User: The target is a bacterial YopX protein domain-containing protein.

Target sequence: MANSENEPELILEHSIIDEYGNRVSQVIWRVPKSEDKPHGYKYSLAYIVDNERVIGYDNAEGKDDHRHYAGKVQPYEFKGIRLLTIDFMNDIYSYWEKHGEEENTKDRG

Starting nanobody, numbered sequentially: QVQLVESGGGLVQVGGSLRLSCVVSGSTLSGGSMGWYRQAPGKRREMVADIFSGGDAFYAGSVKGRFTISRDNAKKTSYLQMNNVKPEDTGVYYCRLDGPYDYWGQGTQVTVSS

Computed backbone of the complex, before any changes:
Amino acid sequence: MANSENEPELILEHSIIDEYGNRVSQVIWRVPKSEDKPHGYKYSLAYIVDNERVIGYDNAEGKDDHRHYAGKVQPYEFKGIRLLTIDFMNDIYSYWEKHGEEENTKDRG
Amino acid sequence: QVQLVESGGGLVQVGGSLRLSCVVSGSTLSGGSMGWYRQAPGKRREMVADIFSGGDAFYAGSVKGRFTISRDNAKKTSYLQMNNVKPEDTGVYYCRLDGPYDYWGQGTQVTVSS
Repeated sequence: MANSENEPELILEHSIIDEYGNRVSQVIWRVPKSEDKPHGYKYSLAYIVDNERVIGYDNAEGKDDHRHYAGKVQPYEFKGIRLLTIDFMNDIYSYWEKHGEEENTKDRG
Repeated sequence: QVQLVESGGGLVQVGGSLRLSCVVSGSTLSGGSMGWYRQAPGKRREMVADIFSGGDAFYAGSVKGRFTISRDNAKKTSYLQMNNVKPEDTGVYYCRLDGPYDYWGQGTQVTVSS
């Protein structure tokens, strides 16, 4: 039997439609620690607006932890799952604080 | 062992259509998104489209409105429908499964000619 202690574990798989009708997707795996993933987590968090990923957090293989926001990619300092999800949700709030006013103006105009 | 095999690449005229397929073997699709990336000669590999297990998709701005990604979980297959293709769509298209690890196919060449 293969060694089950090194098998990845799905920790979070959460996908909802928010009040604006947009997809909030969060997938987090616990994986064996490695040079590629020294903290032992693999994640892909995404906020999709109009078929475009406007916010993202991921650490795809061969890439460090990074954040996608407003079309820009930057390094992200991983400090645990809890803070990761908080940072992601804060970005969503910030996105709508800026773009929600713009969308409301367009819809009302 | 997880394997991804692309098919459907080839020569297509500007403005035409082409459909790529990617079959996954050796894995469940639980928790994983499936995607398509492309690489033109001398350029970095770029995301083209990605589709979550729940069916929602997102696209690179350069292909939005022209390409459609879909998945058939029963066949463990993703599809990339490429419509109204442009010369800049030329490149090697790679299938990706984003699970606990990244899994990539071997790539399939798409060449857009006039």

All structures and binding effects here are computed, and none has been tested by experiment.

What does A57S do in the nanobody's CDR2?

Advisor: It ranks about level with the parent. Alanine and serine both hydrogen-bond to target N51 through the backbone, so the added hydroxyl appears to contribute little. A57 stays.

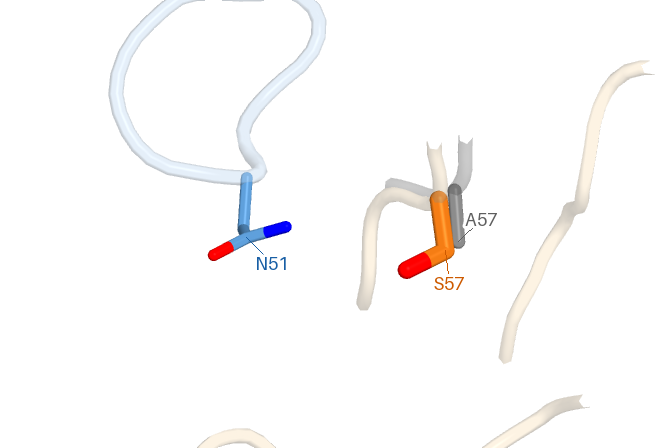
A57S near target N51, with the old side chain in gray, the new one in orange and target residues in blue. These views use one predicted model apiece and draw its polar contacts as dashes; a bond that most other predictions lack is treated as absent in the text.

User: What about S53R/P100M, in CDR2 and CDR3?

Advisor: The pair is expected to be a weaker binder and is dropped. The serine's hydrogen bond to target E13 becomes a salt bridge, while methionine lies against target P8 and W29 as proline did. Both new side chains are more flexible, which may carry a cost, but their effects cannot be separated.

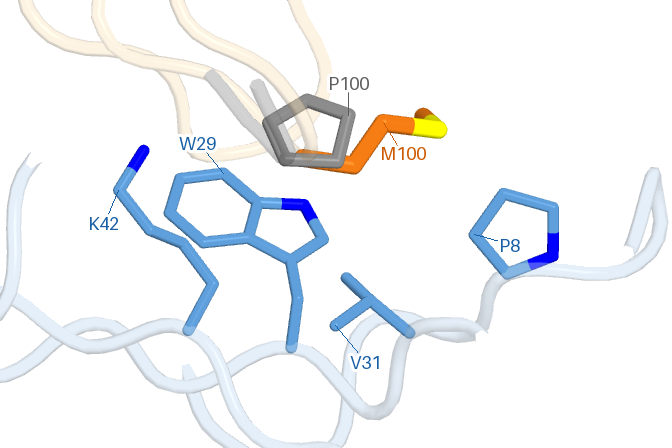
P100M with target P8, W29, V31 and K42.

User: And F52Y in CDR2?

Advisor: The ranking hardly moves, so F52 remains. Either ring rests on target S25, A46 and I48. Binder G54 gains a backbone hydrogen bond to target R23, perhaps offsetting those lost from binder S53 to target E13 and binder A57 to target N51.

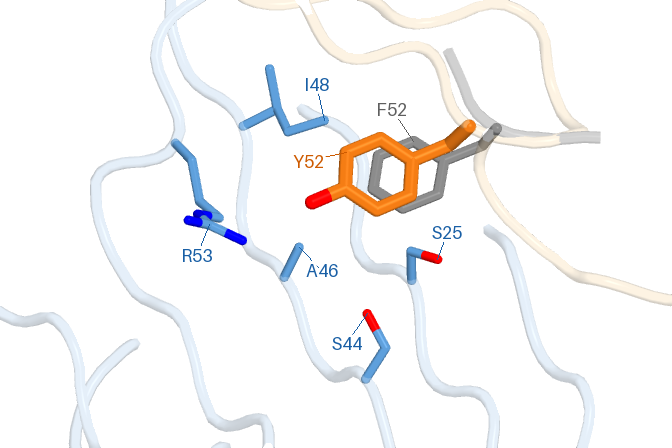
F52Y with target S25, S44, A46, I48 and R53.

User: How does D98Y fare in CDR3?

Advisor: It ranks worse, and the parent stands. Aspartate's salt bridge with target K42 gives way to a ring against target V27, K42 and S44, with hydrogen bonds to the backbone of Y43 and S44. However, binder A57 and Y59 lose contacts with target N51, suggesting that the bulky ring shifts the nanobody.

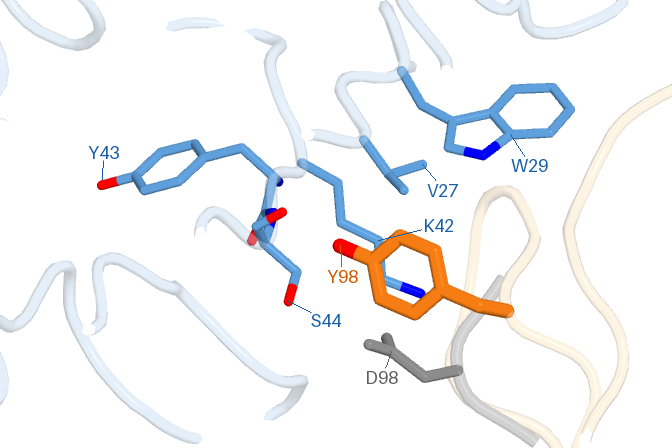
D98Y with target V27, W29, K42, Y43 and S44.

User: What happens with G99P, next door?

Advisor: This is expected to be a much weaker binder, so G99 stays. The glycine backbone hydrogen-bonds to target K42, whereas the proline variant cannot be placed reliably. Proline lacks an amide hydrogen and restricts the backbone, either of which could disrupt this loop.

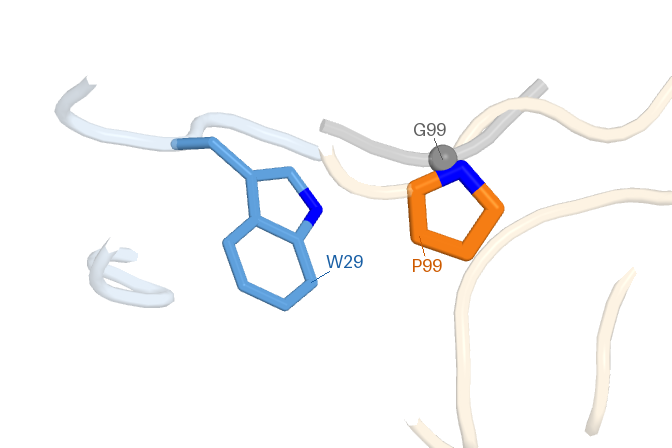
G99P beside target W29.

User: And P100W?

Advisor: It ranks below the parent and is set aside. Tryptophan keeps proline's contacts with target P8 and W29 and also reaches V31. But binder Y101 moves from target P8 to E61, and binder A57 loses its bond to target N51. The compact proline probably holds the loop in a better shape.

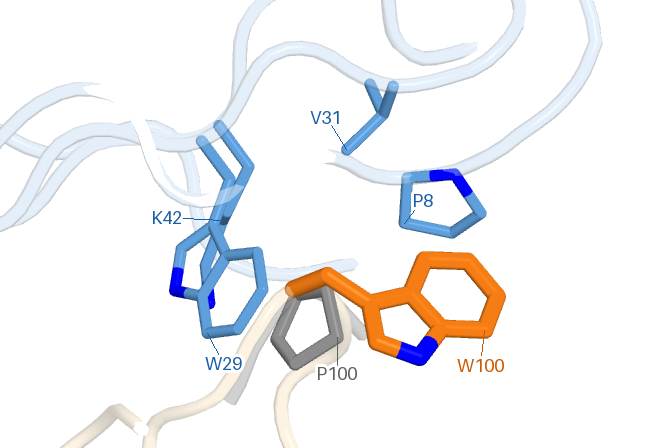
P100W with target P8, W29, V31 and K42.

User: What does D98H do?

Advisor: It is expected to be a stronger binder and becomes the parent. Histidine gives up the salt bridge with target K42 and only grazes that residue and W29. Elsewhere, binder D56 gains a hydrogen bond to target S25, while binder A57 loses its bond to target N51. The contacts do not clearly explain the gain, though burying a charge here may be costly.

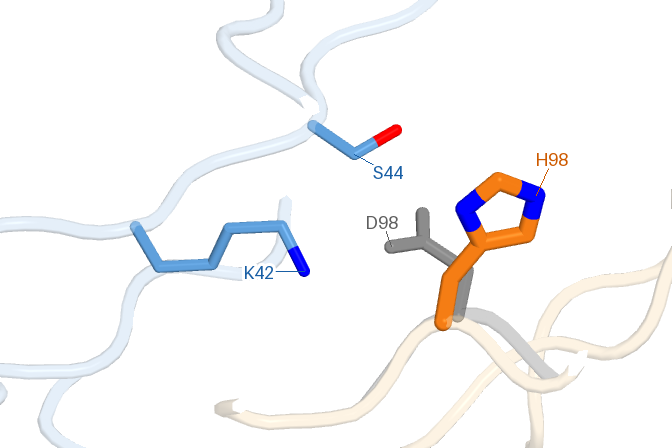
D98H with target K42 and S44.

User: What about F52Y/F58Y, both in CDR2?

Advisor: That variant ranks far worse and is discarded. In this parent, binder F52 covers target S25, V27, S44 and A46, but tyrosine meets only S25 and I48. Binder Y58 adds target N51 to its existing contacts with I48, E52 and R53, while binder D56 loses hydrogen bonds to target S15 and S25. F52Y alone was neutral in an earlier parent, so neither hydroxyl can be singled out.

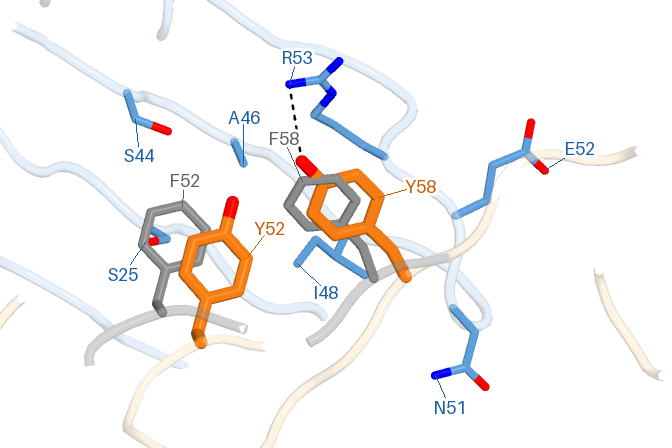
F58Y and F52Y with target S25, S44, A46, I48, N51, E52 and R53.

User: How about R96G/Y101H in CDR3?

Advisor: Predicted binding is essentially unchanged, and the parent is kept. Arginine only skims target A60 and E61, and glycine makes no lasting contact. Histidine trades tyrosine's packing against target P8 for light contact with P8, K42 and E61. Either both changes matter little or their effects cancel.

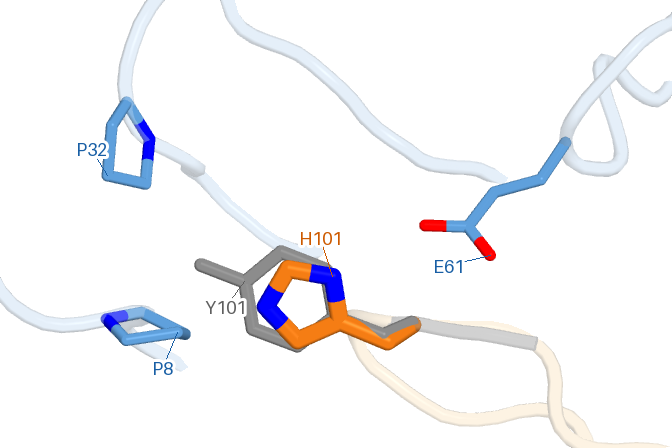
Y101H with target P8, P32 and E61.

User: And G54E/Y59I in CDR2?

Advisor: A much weaker binder is expected, so neither is kept. Binder G54 has no consistent contact, while Y59 lies against target N51 and pairs with it backbone to backbone. The variant's placement is too uncertain to read contacts from. Glutamate near acidic target E13, or the lost aromatic ring, could be responsible.

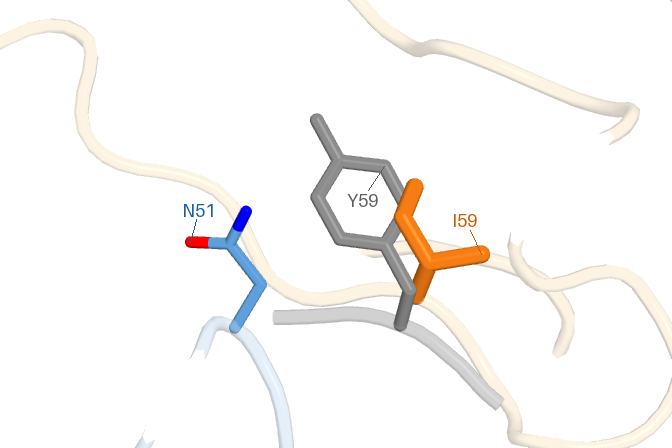
Y59I beside target N51.

User: What does G54S do alone?

Advisor: It ranks better and is carried forward. Serine brushes target S15, where glycine had no regular partner. So light a contact explains little, though serine might also steady the CDR2 turn.

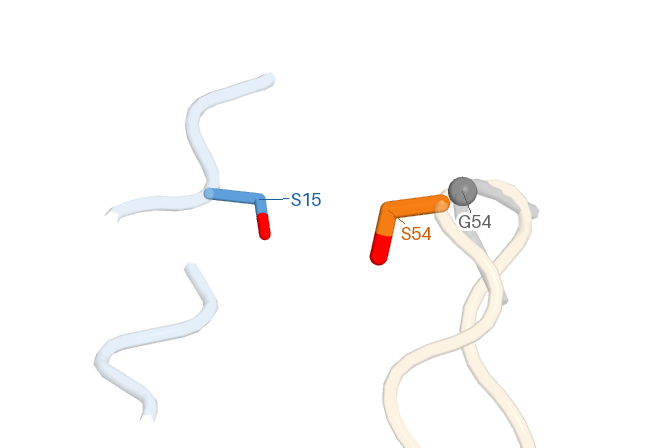
G54S beside target S15.

User: What about G31F in CDR1?

Advisor: This ranks far below the parent, which keeps G31. Glycine sits lightly against target L10, E13, V27 and W29, whereas phenylalanine only grazes E13. Binder F52 also loses target V27, S44 and A46, suggesting that the added ring lacks room and pushes the nanobody out of position.

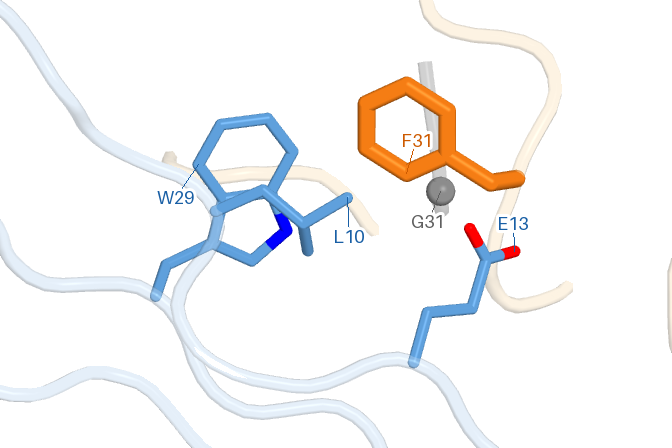
G31F with target L10, E13 and W29.

User: And H98F?

Advisor: It is expected to be a far weaker binder, and histidine stays. Phenylalanine replaces light contact with extensive packing against target V27, W29, K42, Y43 and S44. Meanwhile, binder F52 is parted from target V27, S44 and A46. As with tyrosine here, a large ring seems to gain local contact at the expense of CDR2's fit.

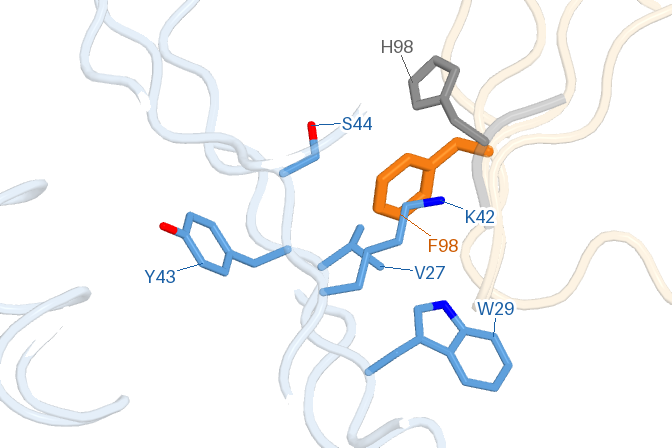
H98F with target V27, W29, K42, Y43 and S44.

User: How does D102W fare, at the end of CDR3?

Advisor: It ranks much worse and is not adopted. Aspartate forms a salt bridge with target K42, rests against A60 and E61, and hydrogen-bonds to the E61 backbone, despite their shared negative charge. With tryptophan, no dependable binding arrangement emerges. Losing the charge pair and adding bulk may both hurt.

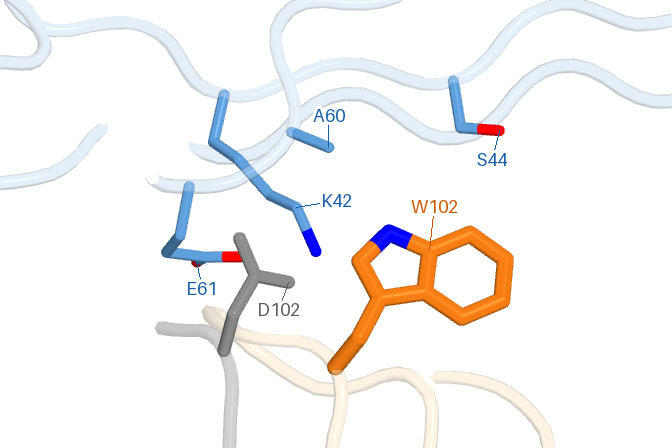
D102W with target K42, S44, A60 and E61.

User: What about Y59F/H98N?

Advisor: Together they are expected to give a stronger binder, which becomes the parent. Phenylalanine preserves tyrosine's backbone pairing and side-chain contact with target N51. Asparagine hydrogen-bonds to target K42 and S44, where histidine made only glancing contact. Binder G31 gains a backbone hydrogen bond to target W29, although binder D102 loses one to target E61. A small neutral amide plausibly suits this polar spot, but neither change is isolated.

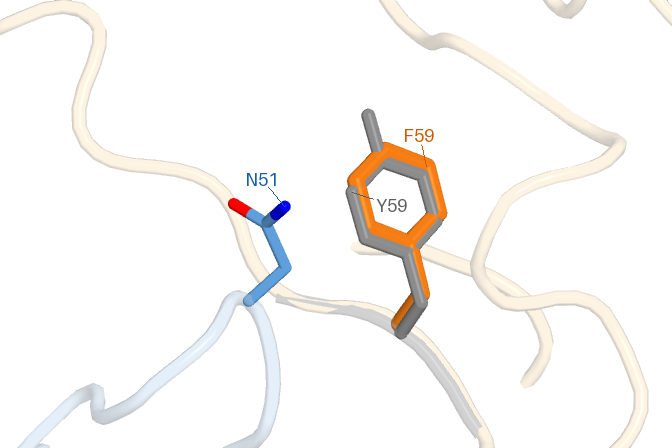
Y59F beside target N51.

User: And F52N?

Advisor: The variant ranks worse, so F52 is retained. Asparagine hydrogen-bonds to target S25 but gives up the ring's coverage of S25, V27, S44 and A46. Binder D56 also loses target S25, and binder G31 its bond to target W29. These small target side chains appear to favor a broad ring lying across them.

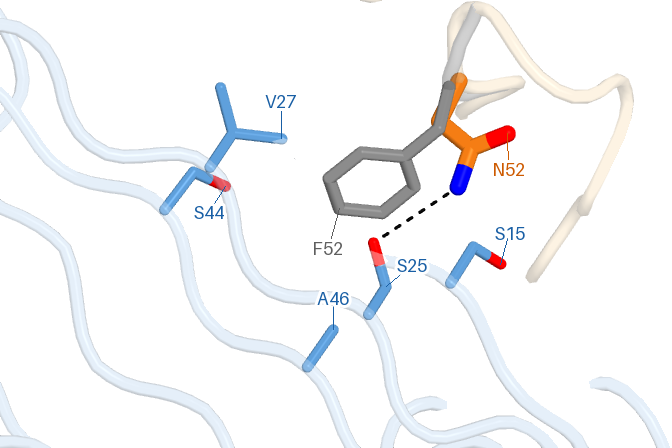
F52N with target S15, S25, V27, S44 and A46.

User: What happens with G31E?

Advisor: A much weaker binder is predicted, and glycine stays. The backbone hydrogen bond to target W29 dwindles to a faint contact, while binder F52 loses target S44 and binder D56 no longer rests on target S25. Since phenylalanine also fares badly here, crowding is the likely shared cause, and nearby target E13 may additionally repel glutamate.

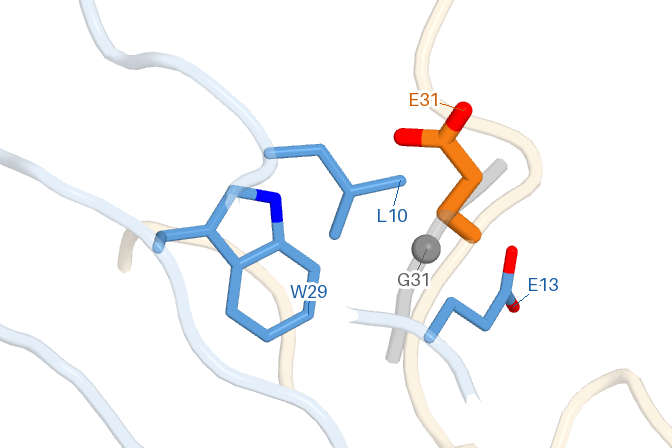
G31E with target L10, E13 and W29.

User: How about F58E?

Advisor: It ranks far worse, leaving the parent in place. Phenylalanine lies against target I48, E52 and R53. Glutamate still meets I48 and forms a salt bridge with R53, but loses E52. Binder F52 slides from target V27 and S44 toward I48, and binder G31 loses its bond to target W29. The charge pair apparently cannot replace the ring's nonpolar surface.

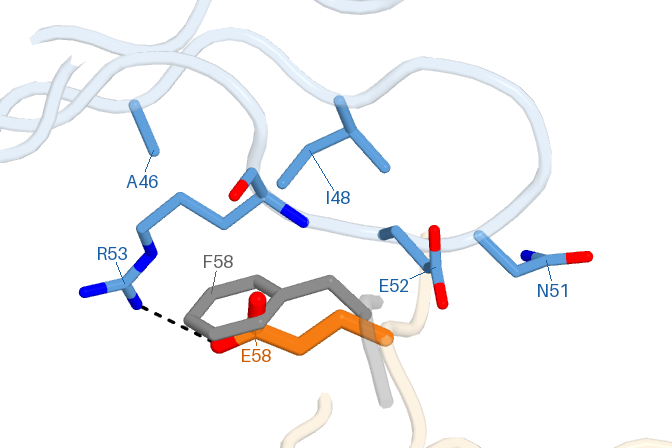
F58E with target A46, I48, N51, E52 and R53.

User: And Y101K in CDR3?

Advisor: It is expected to be a weaker binder and is dropped. Tyrosine sits against target P8, whereas lysine merely skims target K42 and E61. Hydrogen bonds from binder G31 to target W29 and binder N98 to target S44 disappear too. Histidine was tolerated here alongside R96G, so a ring may suit this spot better than a flexible, positive chain near target K42.

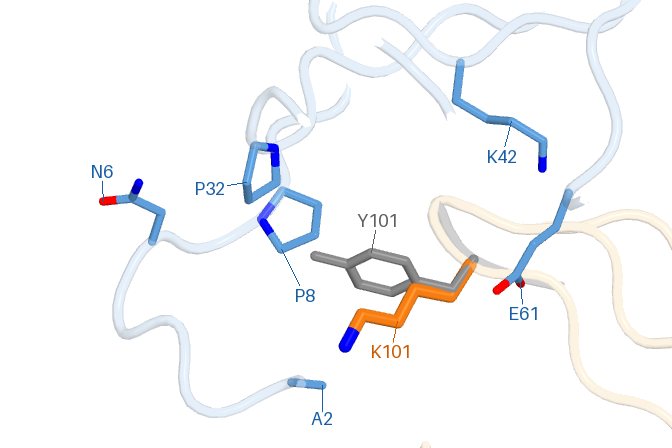
Y101K with target A2, N6, P8, P32, K42 and E61.

User: Which design is best overall?

Advisor: It is the one carrying G54S/Y59F/D98N, with position 98 having passed through histidine. It ranks far better than the start, and its interface is predicted with confidence.

Final sequence: QVQLVESGGGLVQVGGSLRLSCVVSGSTLSGGSMGWYRQAPGKRREMVADIFSSGDAFFAGSVKGRFTISRDNAKKTSYLQMNNVKPEDTGVYYCRLNGPYDYWGQGTQVTVSS

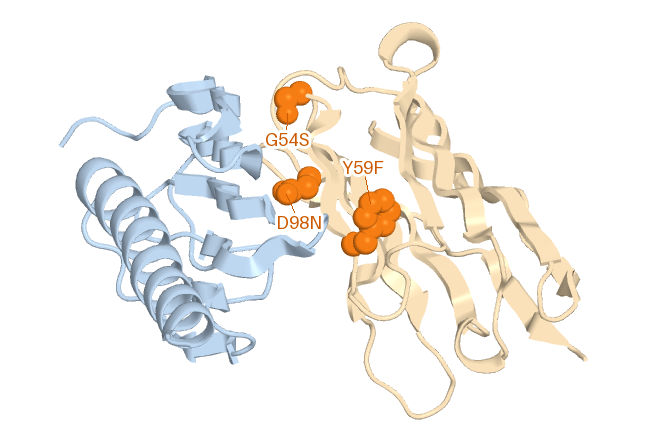
The final complex, with the target in pale blue, the binder in pale orange and side chains differing from the start as orange spheres.

User: What does this target want from a binder?

Advisor: The predictions favor aromatic rings in CDR2: binder F52 across target S25, V27, S44 and A46, and binder F58 against target I48, E52 and R53. Binder F59 pairs with the backbone of target N51, and a small serine is favored at binder position 54. Around them, binder S53 bonds to target E13, D56 to target S15, R23 and S25, and framework K64 to target D50 and E52, though these are not tested individually.

In CDR3, the predictions favor a neutral polar residue of modest size at 98 and aspartate at 102, both facing target K42. They also favor glycine at 99, proline at 100 against target P8 and W29, and a ring at 101. In CDR1, glycine at 31 seems to let the backbone approach target W29.

They disfavor bulk at binder positions 31, 100 and 102, phenylalanine or tyrosine at 98, proline at 99, lysine at 101, and replacing the rings at 52 or 58 with asparagine or glutamate, respectively. Added contacts or salt bridges often rank worse when they come with losses elsewhere in the interface.